# Minibinder substitutions against a YtkA-like domain

The target is a YtkA-like domain-containing protein from Rhodospirillaceae.

Target sequence: MRVQAFVAFGLGLALLSVADGTAHADPADYRFEAVQKDVPASANTIVQLRLVQISTGKAIPNAVVFQPKMEMSMSGMAPMVTQIASGTPDGKGIYPFTADLSMTGVWMLTVSAKVQGEKATLTGAVPFTSAPNQGQMGQGQMDGMPHHH

Starting binder sequence: MSEEERRLEREVRRLMRVFRGFPTALHRGEAREEELLKMRERLRRLLEKIERSGSPKFDEPYSYFKFALRQVERAIREARRA

Modelled complex:
Amino acid sequence: MRVQAFVAFGLGLALLSVADGTAHADPADYRFEAVQKDVPASANTIVQLRLVQISTGKAIPNAVVFQPKMEMSMSGMAPMVTQIASGTPDGKGIYPFTADLSMTGVWMLTVSAKVQGEKATLTGAVPFTSAPNQGQMGQGQMDGMPHHH
Amino acid sequence: MSEEERRLEREVRRLMRVFRGFPTALHRGEAREEELLKMRERLRRLLEKIERSGSPKFDEPYSYFKFALRQVERAIREARRA
Repeated sequence: MRVQAFVAFGLGLALLSVADGTAHADPADYRFEAVQKDVPASANTIVQLRLVQISTGKAIPNAVVFQPKMEMSMSGMAPMVTQIASGTPDGKGIYPFTADLSMTGVWMLTVSAKVQGEKATLTGAVPFTSAPNQGQMGQGQMDGMPHHH
Repeated sequence: MSEEERRLEREVRRLMRVFRGFPTALHRGEAREEELLKMRERLRRLLEKIERSGSPKFDEPYSYFKFALRQVERAIREARRA
């Protein structure tokens, strides 16, 4: 009888402590997504990430997002890594960046993040497609030297 | 395919091998100015040859190396400012 009382007591205390629940947040419960996947090809393209908690559908406003890397792979070529800088988060879960996306195609943005209540560093990898727009005779296209085609 | 075009294909593959680690080094700020200047000249020469060829076979490597040249030129400006 006394042994079973110890087990029941221990389980009850553990259940109550675990019900406070916030210490057990799951880093897999978060994802980055593109605010807009299709962006203009330019030397100073703004790309924006939203950080979302999957279980609630809510944007996470106060993460520290760091170590951005923007790269494009092409078959048979080394990945191209471009220049990227973090902008100011909007405080509502949007994390902006400015990058040289003047080469058209699919760019992969990789980031790390620290979220309040998570011990592990999160990572995200989000694709963006850069393309010319109607008004963009951009640096690469308006440079008269490559008038090929 | 002409012999001139085959020669250009070999030059593109050769520069691709030489360039392999360069984008990462640029991103990390690890390339020395001497290396940047040499790479700029190699890129300029290859891009000119591709332009003269007029062959759409090289459109993808052209876009890649034209963008690479842009990054190298930015890095040269940054190295001279520091």

All structures here are computed, and every statement about binding rests on prediction rather than measurement.

## Trial 1

The binder changes Phe19 to Tyr, Asp59 to Leu, Tyr64 to Arg and Arg70 to Glu. Phe19 touches target Met80, Asp59 has no steady partner, Tyr64 lies along the target's Met74–Met80 loop, and Arg70 pairs with target Asp100. Predicted affinity decreases sharply, and no reliable complex emerges. Lost aromatic packing and an acid facing Asp100 are plausible causes.

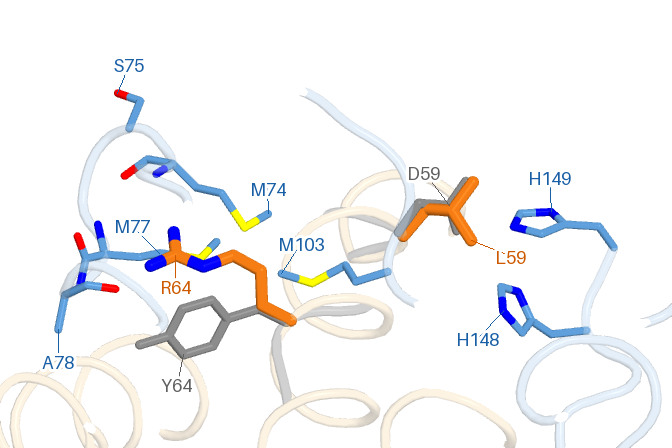
Tyr64 to Arg and Asp59 to Leu, overlaid near target Met77 and Met103, with old side chains gray, new ones orange and target residues blue. Only one of the repeated predictions is pictured each time, with dashes for its possible hydrogen bonds; only those that persist from model to model count as bonds in the text.

## Trial 2

Met16 to Ser and Pro61 to Ile alter contacts with target Met77, while His27 to Gln alters one with target Val81. Predicted affinity is essentially unchanged, so the starting design stays. Ser16 and Gln27 keep their partners, and binder Phe65 reaches Met77 as Ile61 leaves it, perhaps compensating.

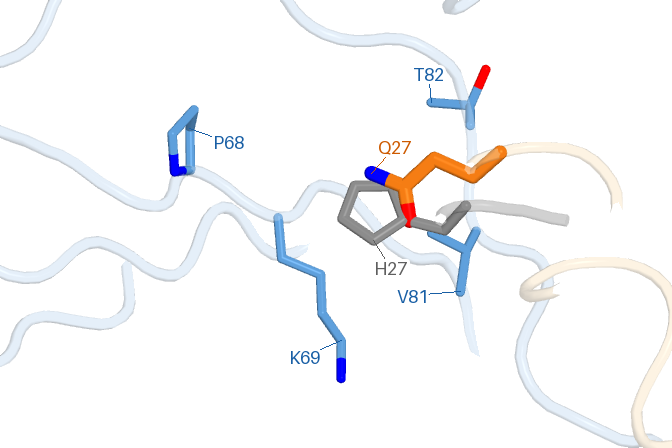
His27 to Gln beside target Val81 and Thr82.

## Trial 3

The substitutions are Met16 to Trp, Glu60 to Thr and Phe67 to Met. Met16 and Glu60 touch target Met77, and Phe67 sits among target Met80, Thr82, Asp100, Met103 and Trp107. The variant is predicted to bind far worse and cannot be placed reliably. Tryptophan may crowd the loop, or methionine may fit less well than a ring.

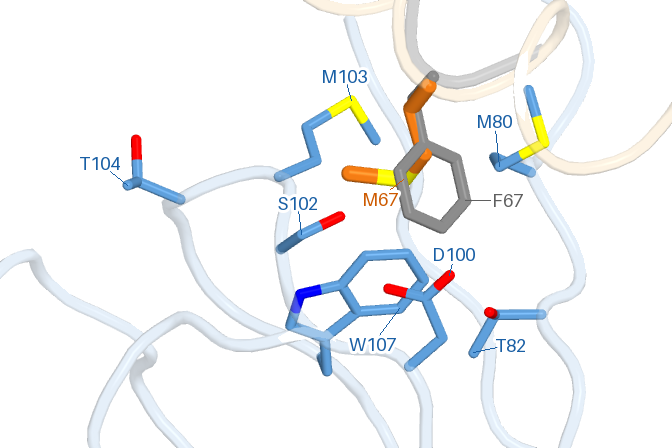
Phe67 to Met, overlaid near target Met80, Met103 and Trp107.

## Trial 4

Met16 to Ser and His27 to Gln, facing target Met77 and Val81, now accompany Glu60 to Pro, beside target Met74 and Met77. Predicted affinity holds level, and nothing is kept. Ser16 hydrogen-bonds to the backbone of target Ala78 while Pro60 only grazes Met74, so gain and loss may cancel.

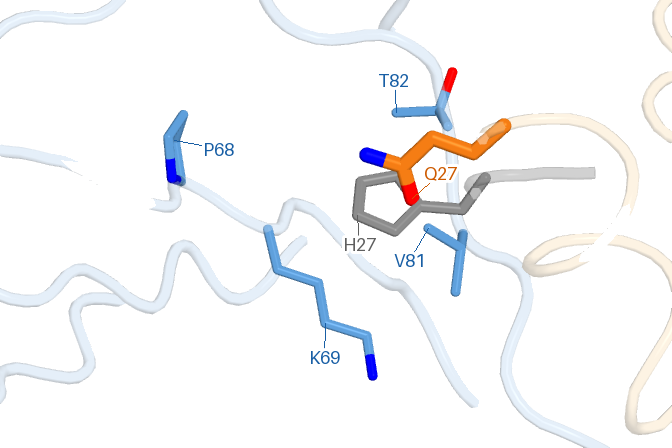
His27 to Gln near target Lys69 and Val81.

## Trial 5

This trial makes Met16 to Phe, beside target Met77; Tyr62 to Trp, which has no steady partner; and Phe67 to Val, in the pocket by target Trp107. A large decrease in predicted affinity follows, with no dependable pose. Valine probably underfills the pocket, though bulk at 16 could also contribute.

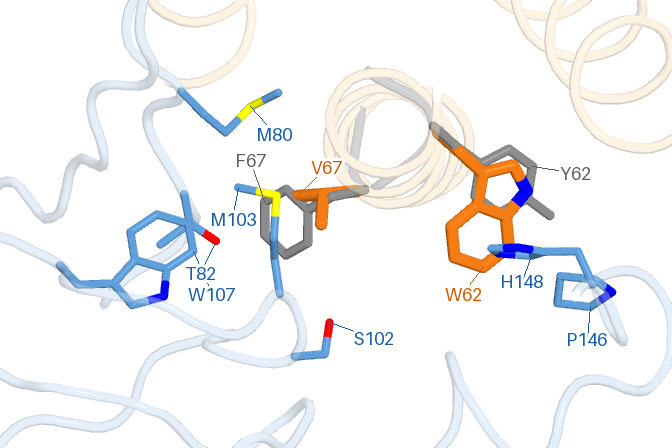
Phe67 to Val and Tyr62 to Trp, overlaid near target Trp107 and Pro146.

## Trial 6

Phe67 to Tyr adds a hydroxyl in that pocket. Arg70 to Tyr and Arg74 to Gln replace the arginines paired with target Asp100. The design is predicted to bind much worse, and its placement is uncertain. Leaving the aspartate without a positive partner is one likely cost.

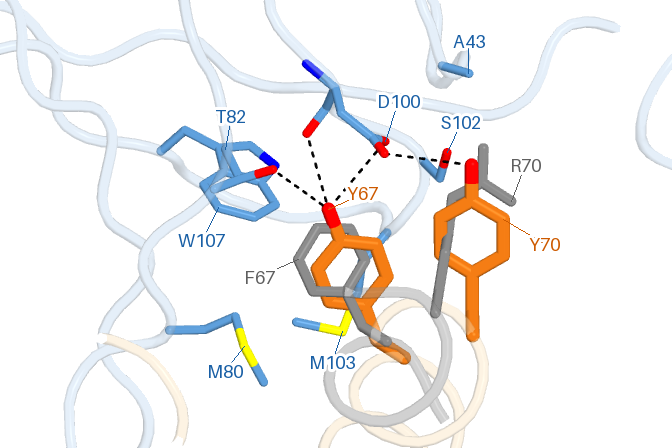
Phe67 to Tyr and Arg70 to Tyr near target Asp100 and Trp107.

## Trial 7

Phe67 to Tyr returns with Phe19 to Glu, Arg20 to Ile and Glu51 to Arg. Both phenylalanines contact target Met80, while Arg20 and Glu51 skim target Ala78 and Met145, respectively. Predicted affinity decreases steeply, leaving no trustworthy complex. A charge beside Met80 may be unfavorable, as may the extra hydroxyl at 67.

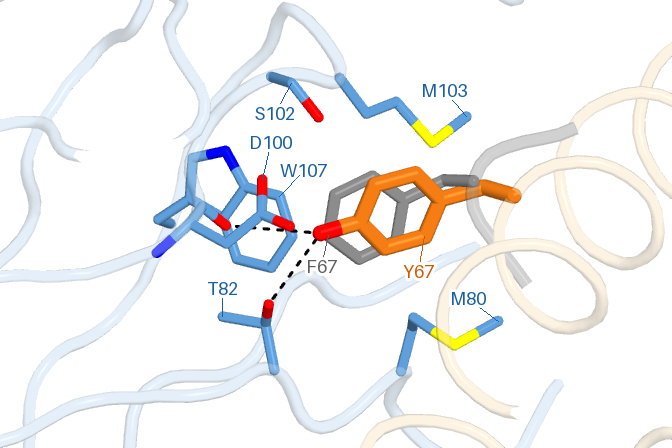
Phe67 to Tyr among target Met80, Thr82 and Trp107.

## Trial 8

The substitutions are Arg13 to Lys, Met16 to Ser, Pro61 to Ala and Phe67 to His. Arg13 has no steady partner, Met16 and Pro61 touch target Met77, and Phe67 fills the pocket. Predicted affinity increases, making this the best design so far.

His67 keeps phenylalanine's contacts and adds hydrogen bonds to target Thr82 and Ser102. Binder Gln71 gains bonds to target Thr82 and the Gln83 backbone, while Ser16 and Ala61 only brush Met77. A compact polar ring plausibly suits a pocket lined with both methionines and hydroxyls, although its effect is not isolated.

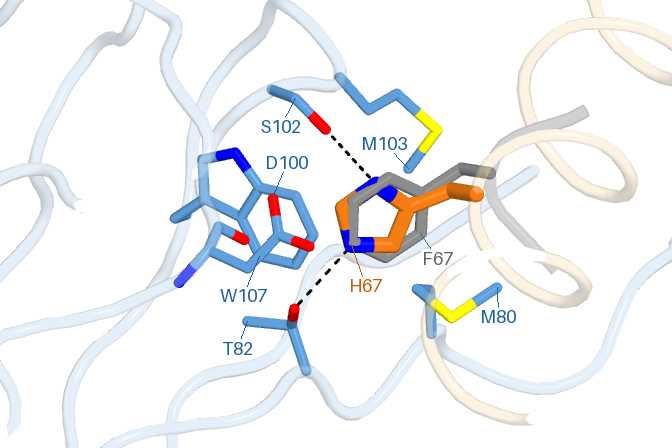
Phe67 to His among target Thr82, Ser102 and Trp107.

## Trial 9

The new design receives Ala61 to Phe, Gln71 to Phe and Arg74 to Ile. Ala61 grazes target Met77, Gln71 bonds to target Thr82, Gln83 and Asp100, and Arg74 rests against Gln83. It is predicted to bind far worse, with no settled arrangement. The added rings may be too bulky, or Arg74 may be missed.

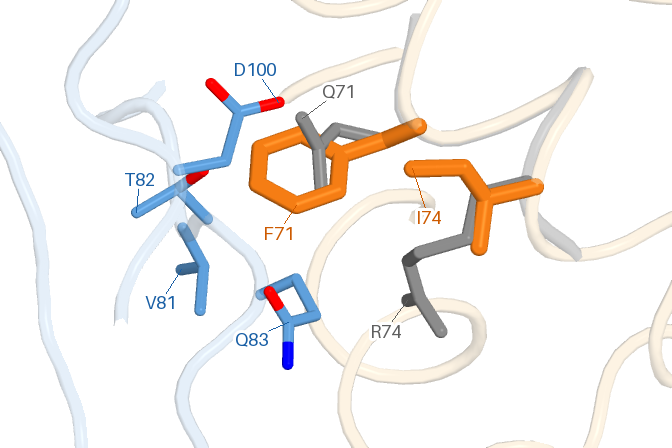
Gln71 to Phe and Arg74 to Ile, overlaid near target Thr82 and Gln83.

## Trial 10

Ser63 to Asp and Ala68 to Val change residues lightly touching target Met103 and Met80, respectively, and Arg74 to Gln shortens the neighbor of target Gln83. Predicted affinity decreases greatly. Val68 presses against Met80, but Gln74 loses its partner, and binder His67 and Tyr64 lose target Trp107 and Ala78. The larger valine may nudge the third helix out of place.

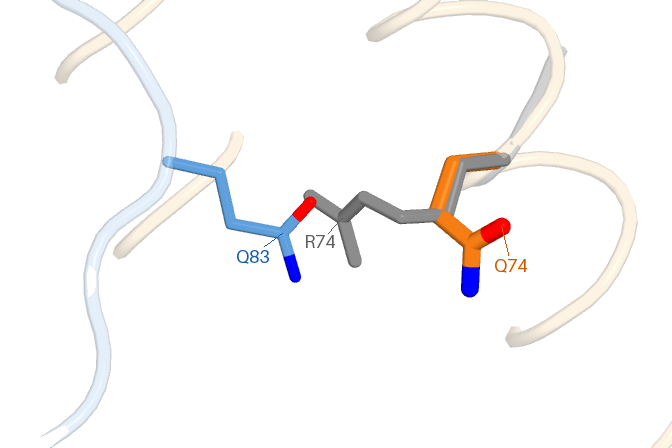
Arg74 to Gln beside target Gln83, with the old binder overlaid on the new pose.

## Trial 11

Here the substitutions are Ser16 to Tyr, Phe19 to Val and Arg70 to Trp. Ser16 skims target Gly76 and Met77, Phe19 skims target Met80, and Arg70 engages target Asp100 and Ser102. The variant is predicted to bind much worse and lacks a credible pose. Possible reasons are the lost salt bridge and, again, a ring at 16.

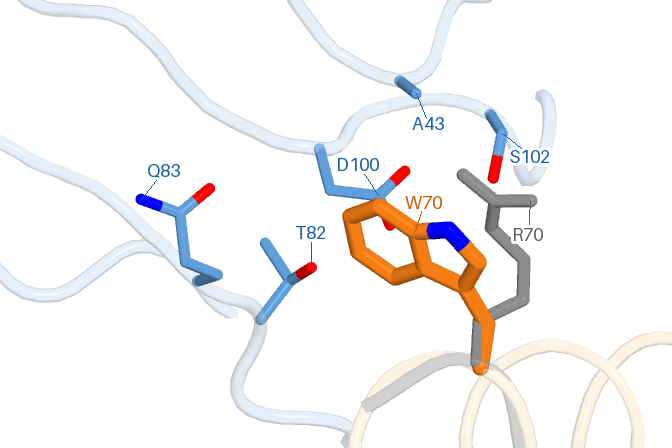
Arg70 to Trp, overlaid near target Asp100 and Ser102.

## Trial 12

Tyr64 to Val, His67 to Leu and Arg70 to Glu replace the third helix's contacts with the target's methionine loop, pocket and Asp100. Predicted affinity decreases heavily, and the complex is unresolved. None of the new side chains is likely to reproduce its predecessor's polar interactions.

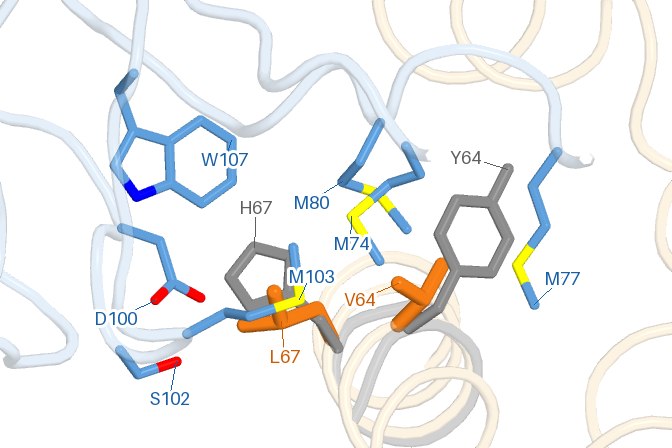
Tyr64 to Val and His67 to Leu, overlaid near target Met77, Met80 and Trp107.

## Trial 13

Tyr64 to Asp, at the methionine loop, comes with Arg70 to Leu and Arg74 to Gln, facing target Asp100 and Gln83. This combination is predicted to bind far worse, with no convincing placement. An acid among methionines probably costs packing, compounded by the missing salt bridge.

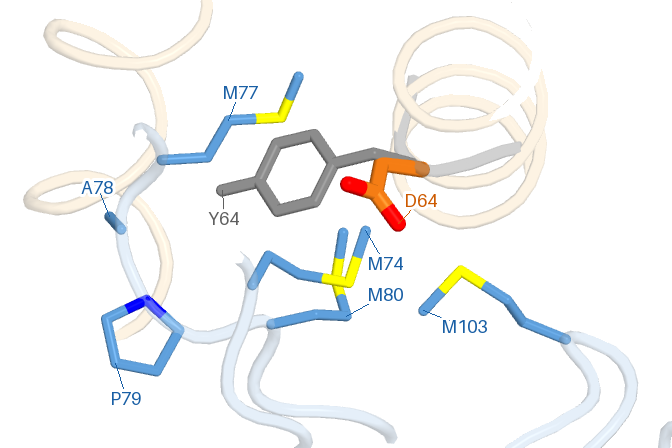
Tyr64 to Asp, overlaid near target Met74, Met77 and Met80.

## Trial 14

His67 to Leu, in the pocket, joins Phe19 to Pro, Thr24 to Val and Ala61 to Val, whose original residues lightly touch target Met80, Val81 and Met77, respectively. Predicted affinity decreases markedly, and no dependable complex forms. Proline may distort the first helix, and leucine cannot make histidine's hydrogen bonds.

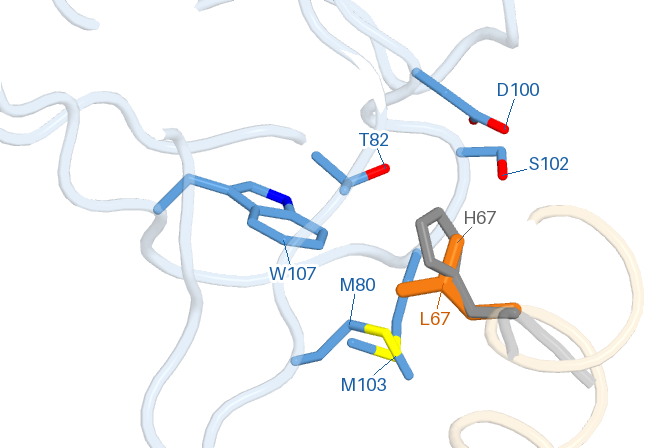
His67 to Leu, overlaid near target Thr82, Ser102 and Trp107.

## Trial 15

The trial combines Tyr64 to Phe, His67 to Tyr and Arg70 to Asn. Tyr64 bonds to the backbone of target Ala78, His67 to target Thr82 and Ser102, and Arg70 to target Asp100. The result is a large decrease in predicted affinity, without a reliable pose. Keeping the rings apparently does not suffice when their polar groups change and the neighboring charge goes.

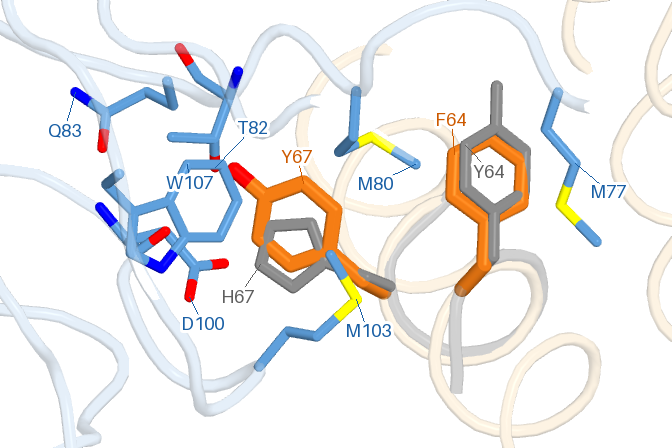
His67 to Tyr and Tyr64 to Phe, overlaid near target Met77, Met80 and Trp107.

## Trial 16

The substitutions are Phe19 to Tyr, Pro23 to Asn and Gln71 to Leu. Phe19 grazes target Met80, Pro23 touches target Val81, and Gln71 bonds to target Thr82, Gln83 and Asp100. The variant is predicted to bind better and becomes the best design so far.

Tyr19 settles against Met80, Asn23 hydrogen-bonds to the Val81 backbone, and binder Ser16 bonds to the backbone of target Ala78. Leu71 keeps only nonpolar contact with Thr82, and binder His67 loses its bond to target Ser102. A firmer hold on the loop may outweigh those lost bonds. Tyr19 is evidently tolerated here, suggesting that other substitutions drove the decrease in trial 1.

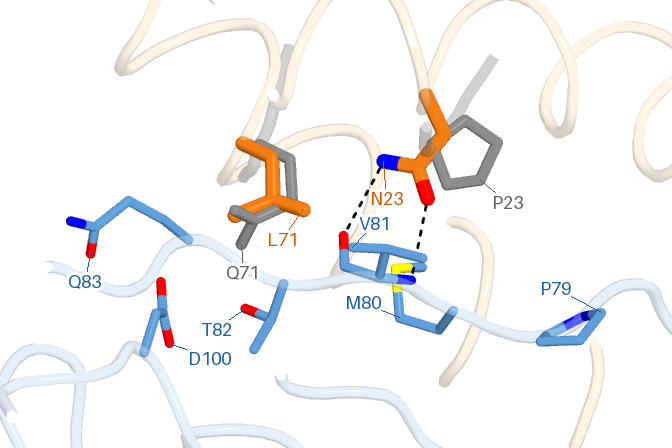
Gln71 to Leu and Pro23 to Asn near target Val81 and Thr82.

## Trial 17

Onto that design go His27 to Gln, Glu33 to Leu and Glu60 to Pro. His27 touches target Val81, Glu33 has no steady partner, and Glu60 skims target Met74 and Ser75. Predicted affinity increases, and all three are carried forward.

Gln27 hydrogen-bonds to the backbone of target Thr82, while Leu33 and Pro60 make little or no contact. Binder Arg20 gains a salt bridge to target Glu71, despite approaching the like charge of target Lys69. Gln27 and Pro60 brought no gain in trial 4, so their value may depend on the surrounding residues, or Leu33 may help indirectly.

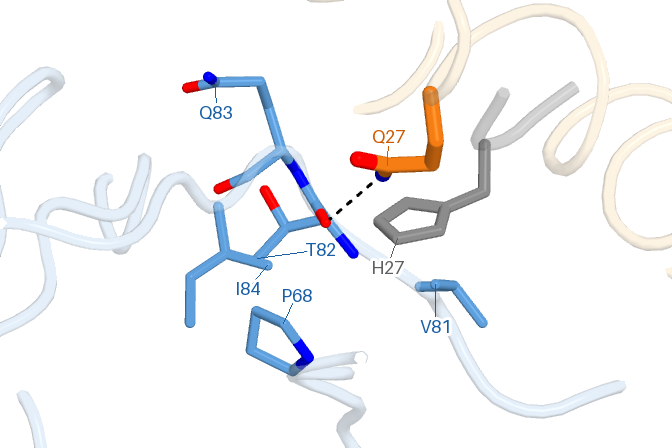
His27 to Gln beside target Val81 and Thr82.

## Trial 18

This trial makes Gln27 to Met, Glu51 to Lys, Tyr62 to Arg and Arg70 to Leu. Gln27 bonds to target Thr82, Glu51 has no steady partner, Tyr62 touches target Gly144, and Arg70 engages target Asp100 and Ser102. The variant is predicted to bind worse and is dropped.

Met27 lies along target Val81 to Gln83 without the hydrogen bond, Arg62 loses contact, and Leu70 only brushes Ser102. The salt bridges from binder positions 20 and 70 both disappear. Added nonpolar contact seemingly cannot replace these polar interactions.

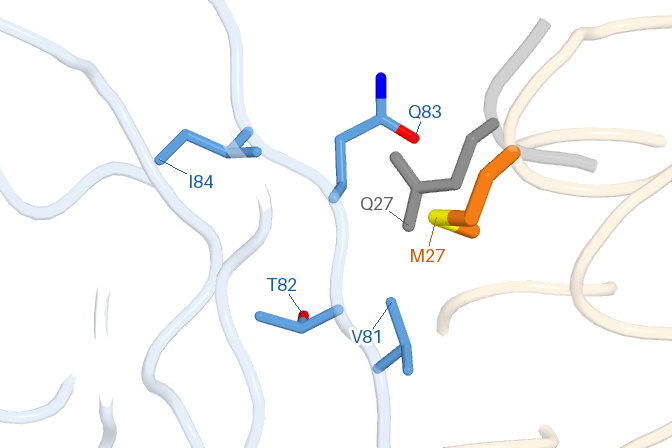
Gln27 to Met beside target Val81, Thr82 and Gln83.

## The resulting design

The best design overall comes from trial 17 and also carries the substitutions of trials 8 and 16. It is predicted to bind far better than the start, with a confidently modelled interface.

Final binder sequence: MSEEERRLEREVKRLSRVYRGFNTALQRGEARLEELLKMRERLRRLLEKIERSGSPKFDPAYSYFKHALRLVERAIREARRA

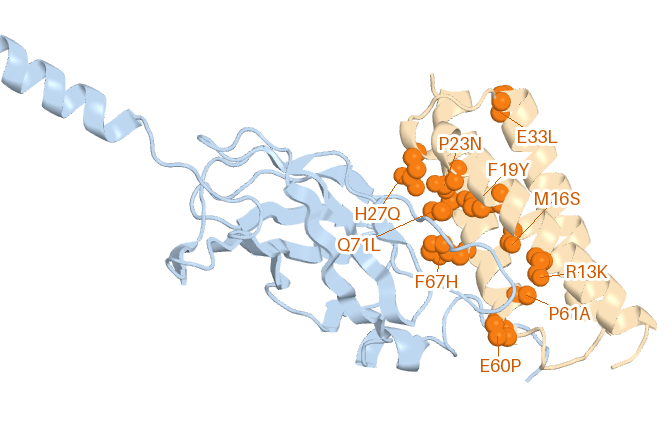
The final complex, with the target pale blue, the binder pale orange and changed side chains as orange spheres.

## What the predictions favor

Substitutions came in groups, so preferences at single positions are inferences.

The binder's third helix carries the core. The predictions favor Tyr64, whose ring covers the target's methionine loop while its side chain can bond to backbone; a compact polar ring, His67, between target Met80, Thr82, Met103 and Trp107; and positive Arg70 against target Asp100. Leucine suits position 71, and long, polar Arg74 reaches target Gln83.

On the first helix, they favor small or moderate polar side chains, Ser16, Asn23 and Gln27, that bond to the exposed backbone of target Ala78, Val81 and Thr82. An aromatic at 19 covers target Met80, and Arg20 pairs with target Glu71.

They disfavor large rings at binder position 16, tyrosine or non-aromatic side chains at 67, and replacing Tyr64, Arg70 or Arg74. Every variant containing such a change is predicted to bind worse.